Researcher: A binder has to make a patch of protein give up its water, and this site on bacterial caffeoyl-CoA O-methyltransferase mixes aromatic, aliphatic and polar groups across helices, strands and loops. Which side chains suit it in a nanobody?

The target sequence is: MSIFLVAARNILEIGTLGGYSTIWLARALPSGGRIVTLEASEKHAEIARSNIERANLNDRIEIRVGLALDSLKQIENEKYEPFYFIFIDADKQNNPAYFEWALKLSRPGTVIIGDNVVREGEVIDNTSNDPRVQGIRRFYELIAAEPRVSATALQTVGSKGYDGFVMAVVKE

The starting nanobody is: QLQLVESGGGLVQAGGSMRLSCAASGSYDPVFMGWHRQAPGKQRELVAAILLGKLFYDDSVKGRFTISRDNTKNTVYLQMNSLKVEDTAVYYCARFVATEGARWYWGQGTQVTVSS

Modeller: We can compare each variant with the incumbent, the best design so far, on which it is built. All structures and changes in binding here come from a model's predictions, with nothing measured at the bench.

Researcher: What does L51Q do in the binder's CDR2?

Modeller: It underperforms in silico, so the starting design stays. L51 lies against the target's I113 and F165, whereas with glutamine the model cannot place the binder reliably. A polar amide probably pays for losing its water without finding a partner on these nonpolar side chains.

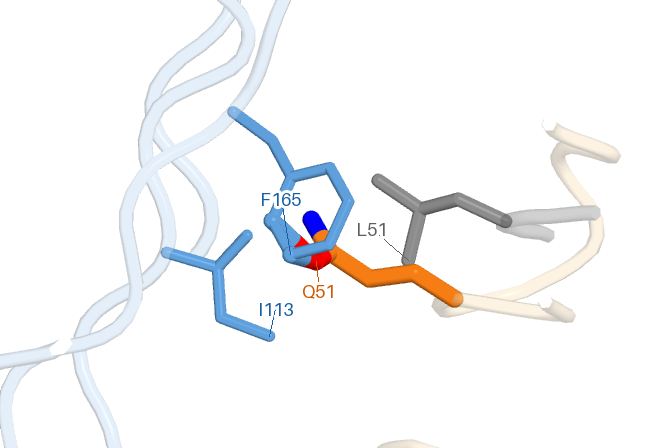
L51Q is shown beside target I113 and F165, with the old side chain gray, the new one orange and target residues blue. Here and below, any dashes link polar atoms that lie close in one sampled model; the description keeps to bonds found in a majority of the models.

Researcher: And F56M, in the same loop?

Modeller: This variant is less likely to bind, by the model, and is dropped. The ring covers the target's V117, G164 and F165; with methionine, the binding mode becomes uncertain. In this background, a flexible chain may not replace the support of a flat ring.

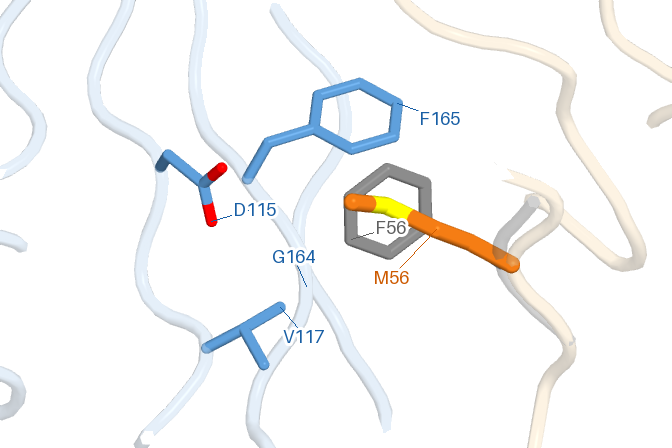
F56M is overlaid on the earlier pose, near target D115, V117, G164 and F165.

Researcher: How does W104V fare in CDR3?

Modeller: It ties in silico, leaving the incumbent in place. Tryptophan rests on the target's L154 and M167, while valine only grazes V111 and V169. The binder shifts, its F96 trading target M167 for F85 and its A98 leaving F85. The large ring seems dispensable.

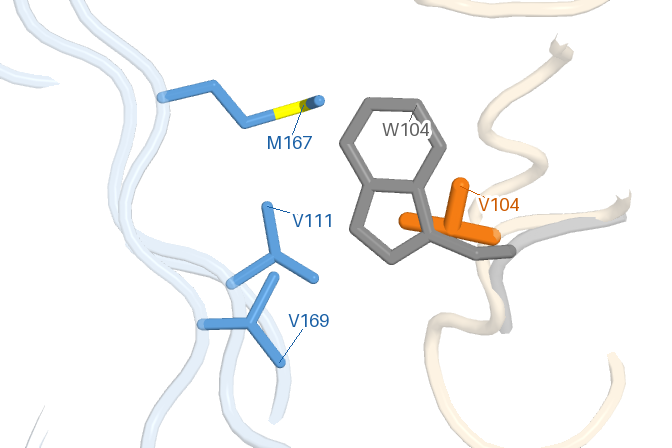
W104V appears with target V111, M167 and V169, the old binder superimposed on the new pose.

Researcher: What about F32E/L52K, across CDR1 and CDR2?

Modeller: The pair underperforms in silico and is set aside. F32 meets the target's F165, and L52 sits among its W24, L25 and F87, but the variant has no dependable pose. Burying charges on these hydrophobic surfaces is a plausible cost, though neither substitution can be blamed alone.

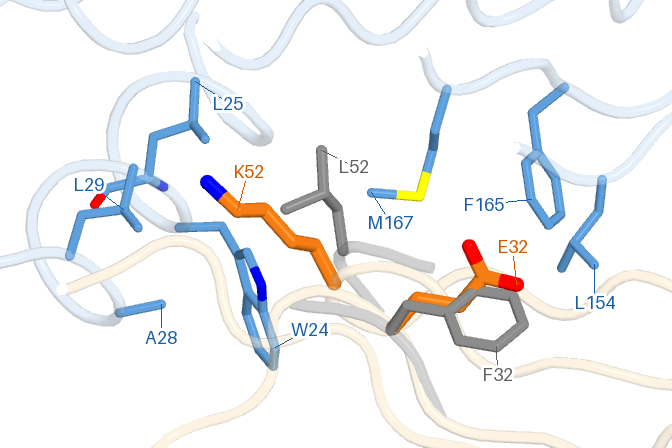
F32E/L52K is overlaid on the earlier pose, with target residues including W24, L25 and F165.

Researcher: And L51F/F96L, in CDR2 and CDR3?

Modeller: Binding is about as likely as before, by the model, so neither is kept. F51 retains the target's I113 and reaches F85 and F87 instead of F165. L96 retains target V111 and exchanges M167 for F85. The pose moves, and binder A98 loses target F85. Both replacements remain hydrophobic, which may let the interface repack.

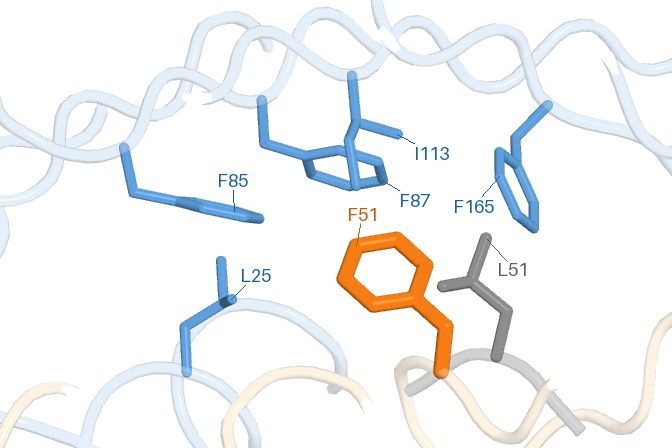
L51F is shown among target L25, F85, F87, I113 and F165.

Researcher: What happens with F96D?

Modeller: In silico it underperforms, and phenylalanine stays. The ring's contacts with target V111 and M167 give way to an uncertain placement of the whole binder. Aspartate is short and strongly hydrated, probably a poor match for valine and methionine.

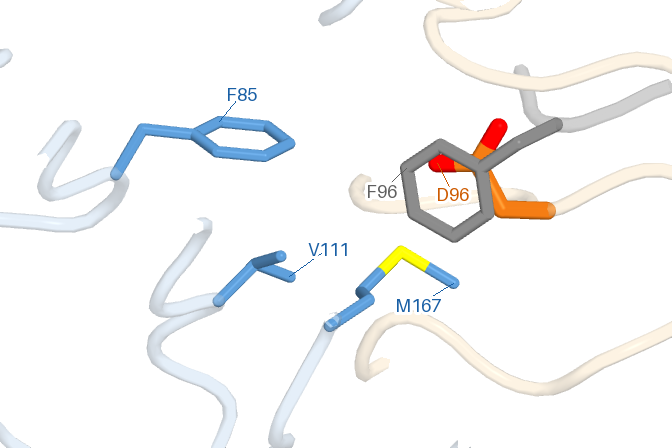
F96D is shown beside target F85, V111 and M167.

Researcher: What about A102P, further along CDR3?

Modeller: It outperforms the start in silico and becomes the incumbent. Alanine only brushes the target's G109 and V111; proline settles against both and adds V169. Its ring supplies nonpolar surface and restricts the backbone, and either effect could help.

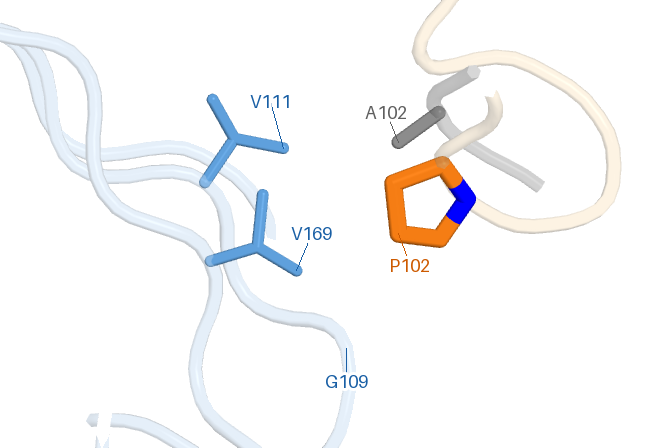
A102P is shown with target G109, V111 and V169.

Researcher: How does D29N/W104L compare?

Modeller: It is more likely to bind, by the model, and both substitutions carry forward. In CDR1, D29 skims target A28, and N29 skims R27 too. W104 presses on target M167, while L104 only lightly meets M167 and V169.

The binder repositions: its A98 and P102 gain target Y84, P102 leaves G109, and its F96 exchanges target M167 and V169 for F85. The benefit may lie in this rearrangement, but neither substitution is isolated.

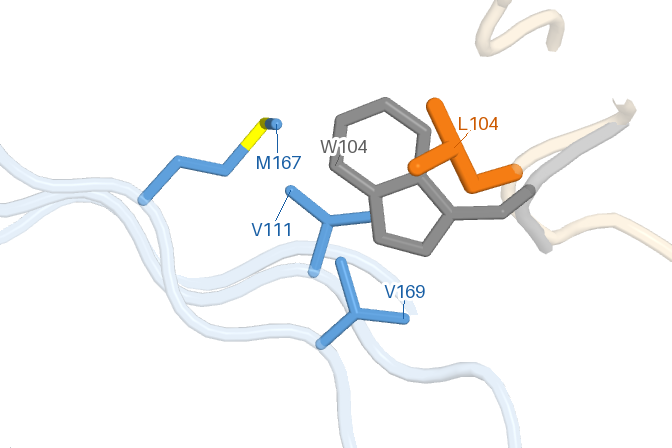
W104L appears with target V111, M167 and V169, the old binder superimposed on the new pose.

Researcher: Back in CDR2, what does L52W do?

Modeller: It underperforms by a wide margin in silico, so leucine remains. L52 nestles among the target's helical W24 and L25 and strand residue F87. Tryptophan yields no trustworthy pose, suggesting that this space cannot take a bulky double ring, however hydrophobic.

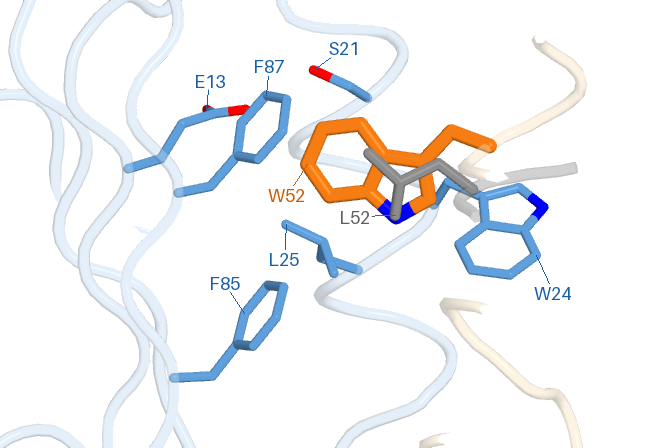
L52W is shown among target residues including S21, W24, L25 and F87.

Researcher: And G101L in CDR3?

Modeller: The model finds no real difference, and the incumbent stands. Glycine has a glancing contact with target R107, and leucine finds no lasting partner. Added hydrophobic surface presumably earns nothing unless it covers something.

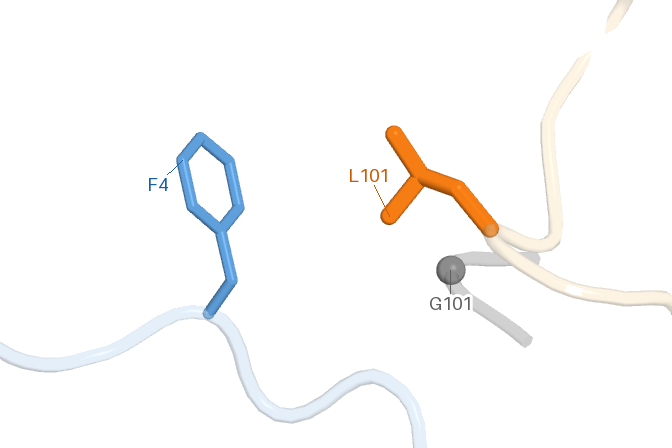
G101L is shown with target F4.

Researcher: What does L51I give?

Modeller: A design far less likely to bind, by the model, which is discarded. Leucine's fit against target I113 and F165 is replaced by an unresolved binding mode. Isoleucine is the same size but branches next to the backbone. Since phenylalanine is tolerated in the earlier pair, that branching may matter more than volume.

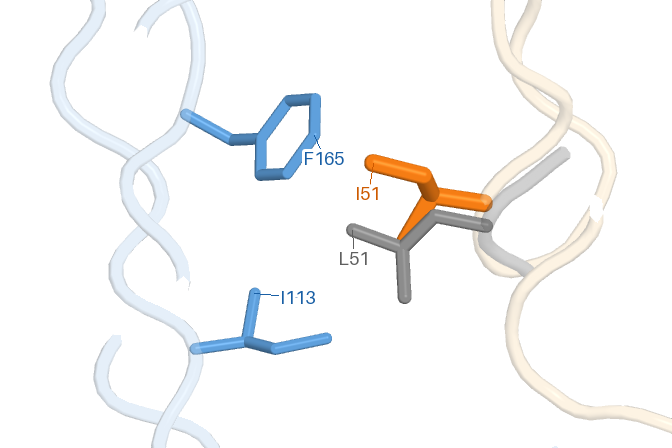
L51I is shown beside target I113 and F165.

Researcher: How about A98L in CDR3?

Modeller: This one outperforms in silico and is the new incumbent. Alanine touches the target's L29, P30 and Y84, whereas leucine lies on F85 in a shifted pose. Binder N29 now leans on target R27, binder P30 makes a backbone hydrogen bond to target W24, and framework H36 hydrogen-bonds to the backbone of target A153. Binder F32 loses target M167. The longer side chain may help by reseating the whole interface.

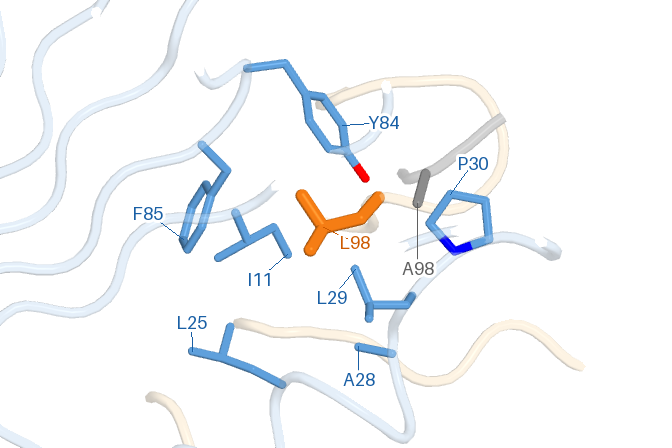
A98L is shown among target residues including L29, P30, Y84 and F85.

Researcher: What about P30T/I50P, in the binder's CDR1 and CDR2?

Modeller: It underperforms heavily in silico and is rejected. Both original residues engage target W24, P30 by its backbone hydrogen bond and I50 by packing, and neither replacement holds a contact. As the pose moves, binder N29 loses its hydrogen bond and packing with target R27, and binder F32 swaps target L154 for M167. Removing one proline and adding another could distort both loops, though their shares are unknown.

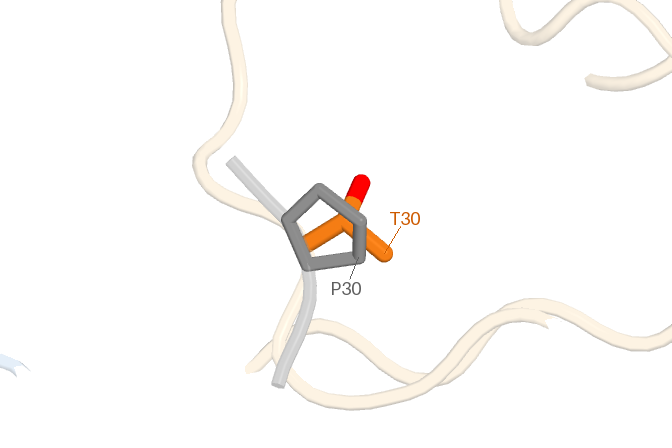
P30T is shown with the old binder superimposed on the new pose and no target residue near enough to draw.

Researcher: And T99V in CDR3?

Modeller: It comes out level in silico and is not adopted. Threonine grazes the target's R9, A28 and P30, and valine grazes only the latter two. With so little contact, exchanging a hydroxyl for a methyl probably matters little.

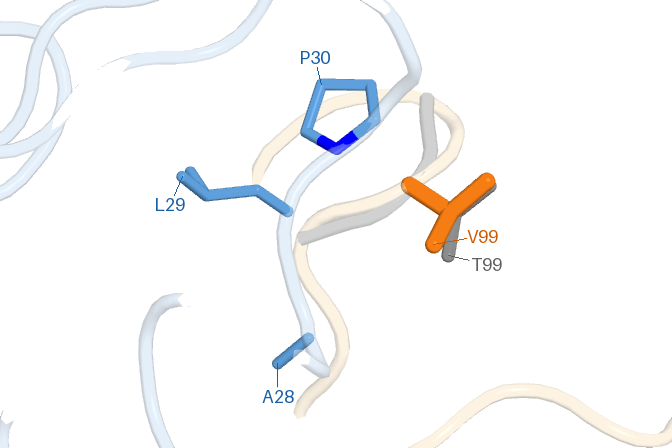
T99V is shown near target A28, L29 and P30.

Researcher: What comes of F56M/P102M?

Modeller: By the model, it is about as likely to bind as the incumbent, which stays. M56 keeps target G164 and F165 and exchanges V117 for D163, while M102 keeps proline's partners, target Y84 and V111. Binder D59, L98 and T99 gain target G158, L29 and P30, respectively. Binder F32 and H36 lose target L154, and H36 loses its hydrogen bond.

These changes may cancel. F56M alone underperforms in the starting design, so its cost appears to depend on the surrounding sequence.

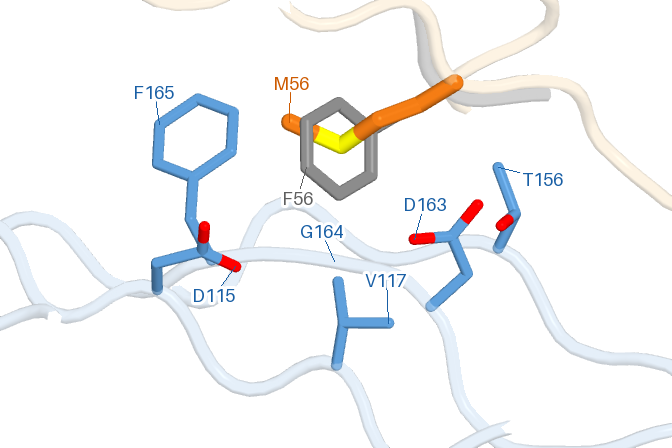
F56M is shown among target residues including V117, D163, G164 and F165.

Researcher: How does F96L/T99D do, both in CDR3?

Modeller: The pair outperforms in silico, and both join the incumbent. F96 spans target F85, V111 and M167, while L96 keeps only M167. D99, like threonine, just brushes target A28 and P30, and it loses R9. Binder H36 loses its hydrogen bond to target A153, and binder K54 its salt bridge to target D89. These contacts do not explain the gain, and neither substitution can take sole credit.

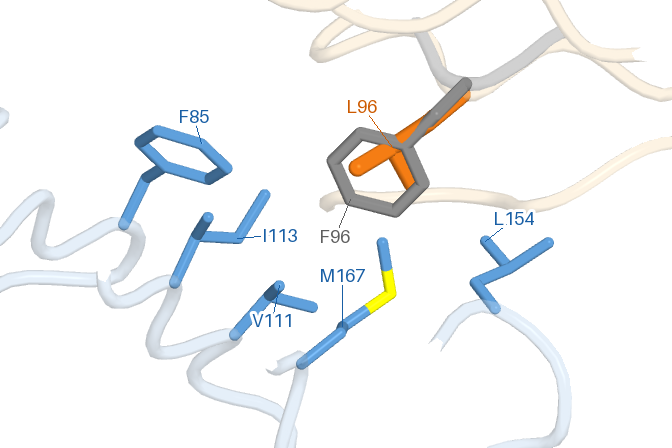
F96L is shown with target F85, V111, I113, L154 and M167.

Researcher: And Y28D/V31I in CDR1?

Modeller: Binding is less likely, by the model, so both are left out. Binder position 28 has no stable contact either way, and I31 adds target L25 to valine's F85. Binder F32, L46 and F56 gain target M167, L154 and D163, respectively, but binder P30 loses its hydrogen bond to target W24, and F32 and H36 come off target L154. Those losses may outweigh the added packing, though which substitution causes them is unclear.

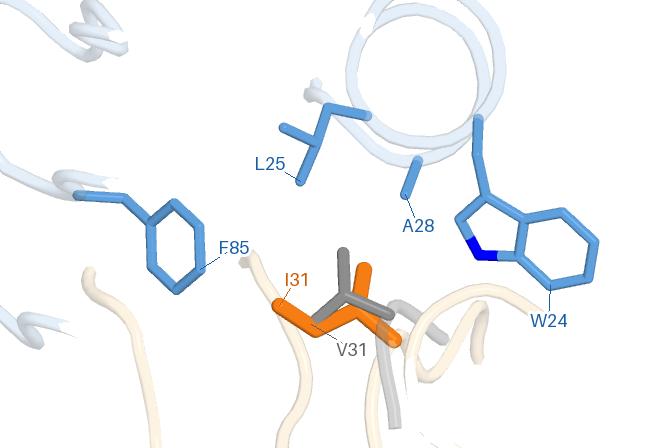
V31I is shown beside target W24, L25, A28 and F85.

Researcher: What does K54R do in CDR2?

Modeller: It underperforms in silico, and lysine is retained. Both residues form a salt bridge with target D115, but with arginine, binder H36 loses target L154. The broader charged group may fit less comfortably, although the local contacts offer no clear reason.

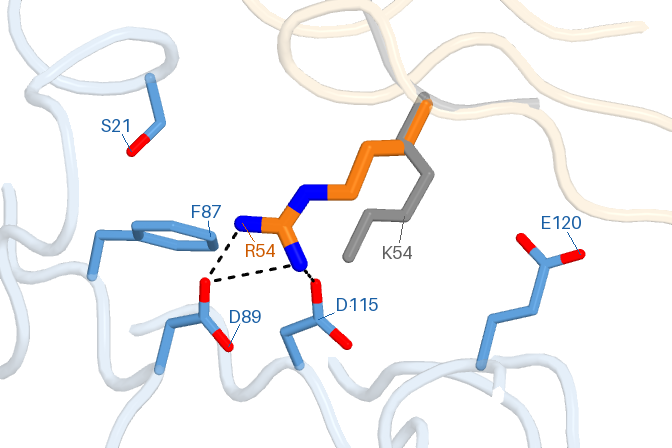
K54R is shown with target residues including D89, D115 and E120.

Researcher: Which design is best overall?

Modeller: The one carrying D29N/F96L/A98L/T99D/A102P/W104L. It far outperforms the start in silico, and its interface is predicted with confidence.

Its sequence is: QLQLVESGGGLVQAGGSMRLSCAASGSYNPVFMGWHRQAPGKQRELVAAILLGKLFYDDSVKGRFTISRDNTKNTVYLQMNSLKVEDTAVYYCARLVLDEGPRLYWGQGTQVTVSS

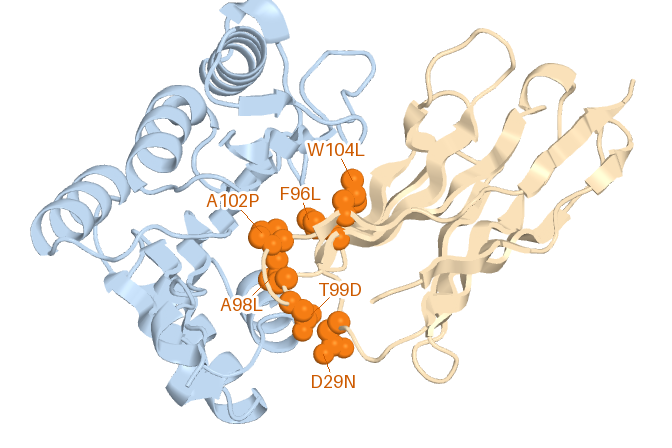
The final complex has the target in pale blue, the binder in pale orange and side chains differing from the start as orange spheres.

Researcher: So what does this target want from a binder?

Modeller: The predictions favor a closely fitted hydrophobic centre: binder L51 on target I113 and F165, binder L52 among target W24, L25 and F87, and the binder's F32, L46 and F56 around target F165. In CDR3 they favor leucine at 98 against target F85 and proline at 102 against target Y84 and V111. Leucines suffice at 96 and 104, meeting target M167 and L154, while extra hydrophobicity at 99 or 101 brings no predicted gain.

Around that centre, the favored design pairs K54 with target D115, and its N29, P30 and D59 hydrogen-bond to target R27, W24 and S159, respectively. The predictions argue against polar or charged groups in the hydrophobic centre, isoleucine at 51, tryptophan at 52, arginine at 54, and removing the binder's P30 while adding proline at 50. They favor side chains that match this surface in shape as well as chemistry.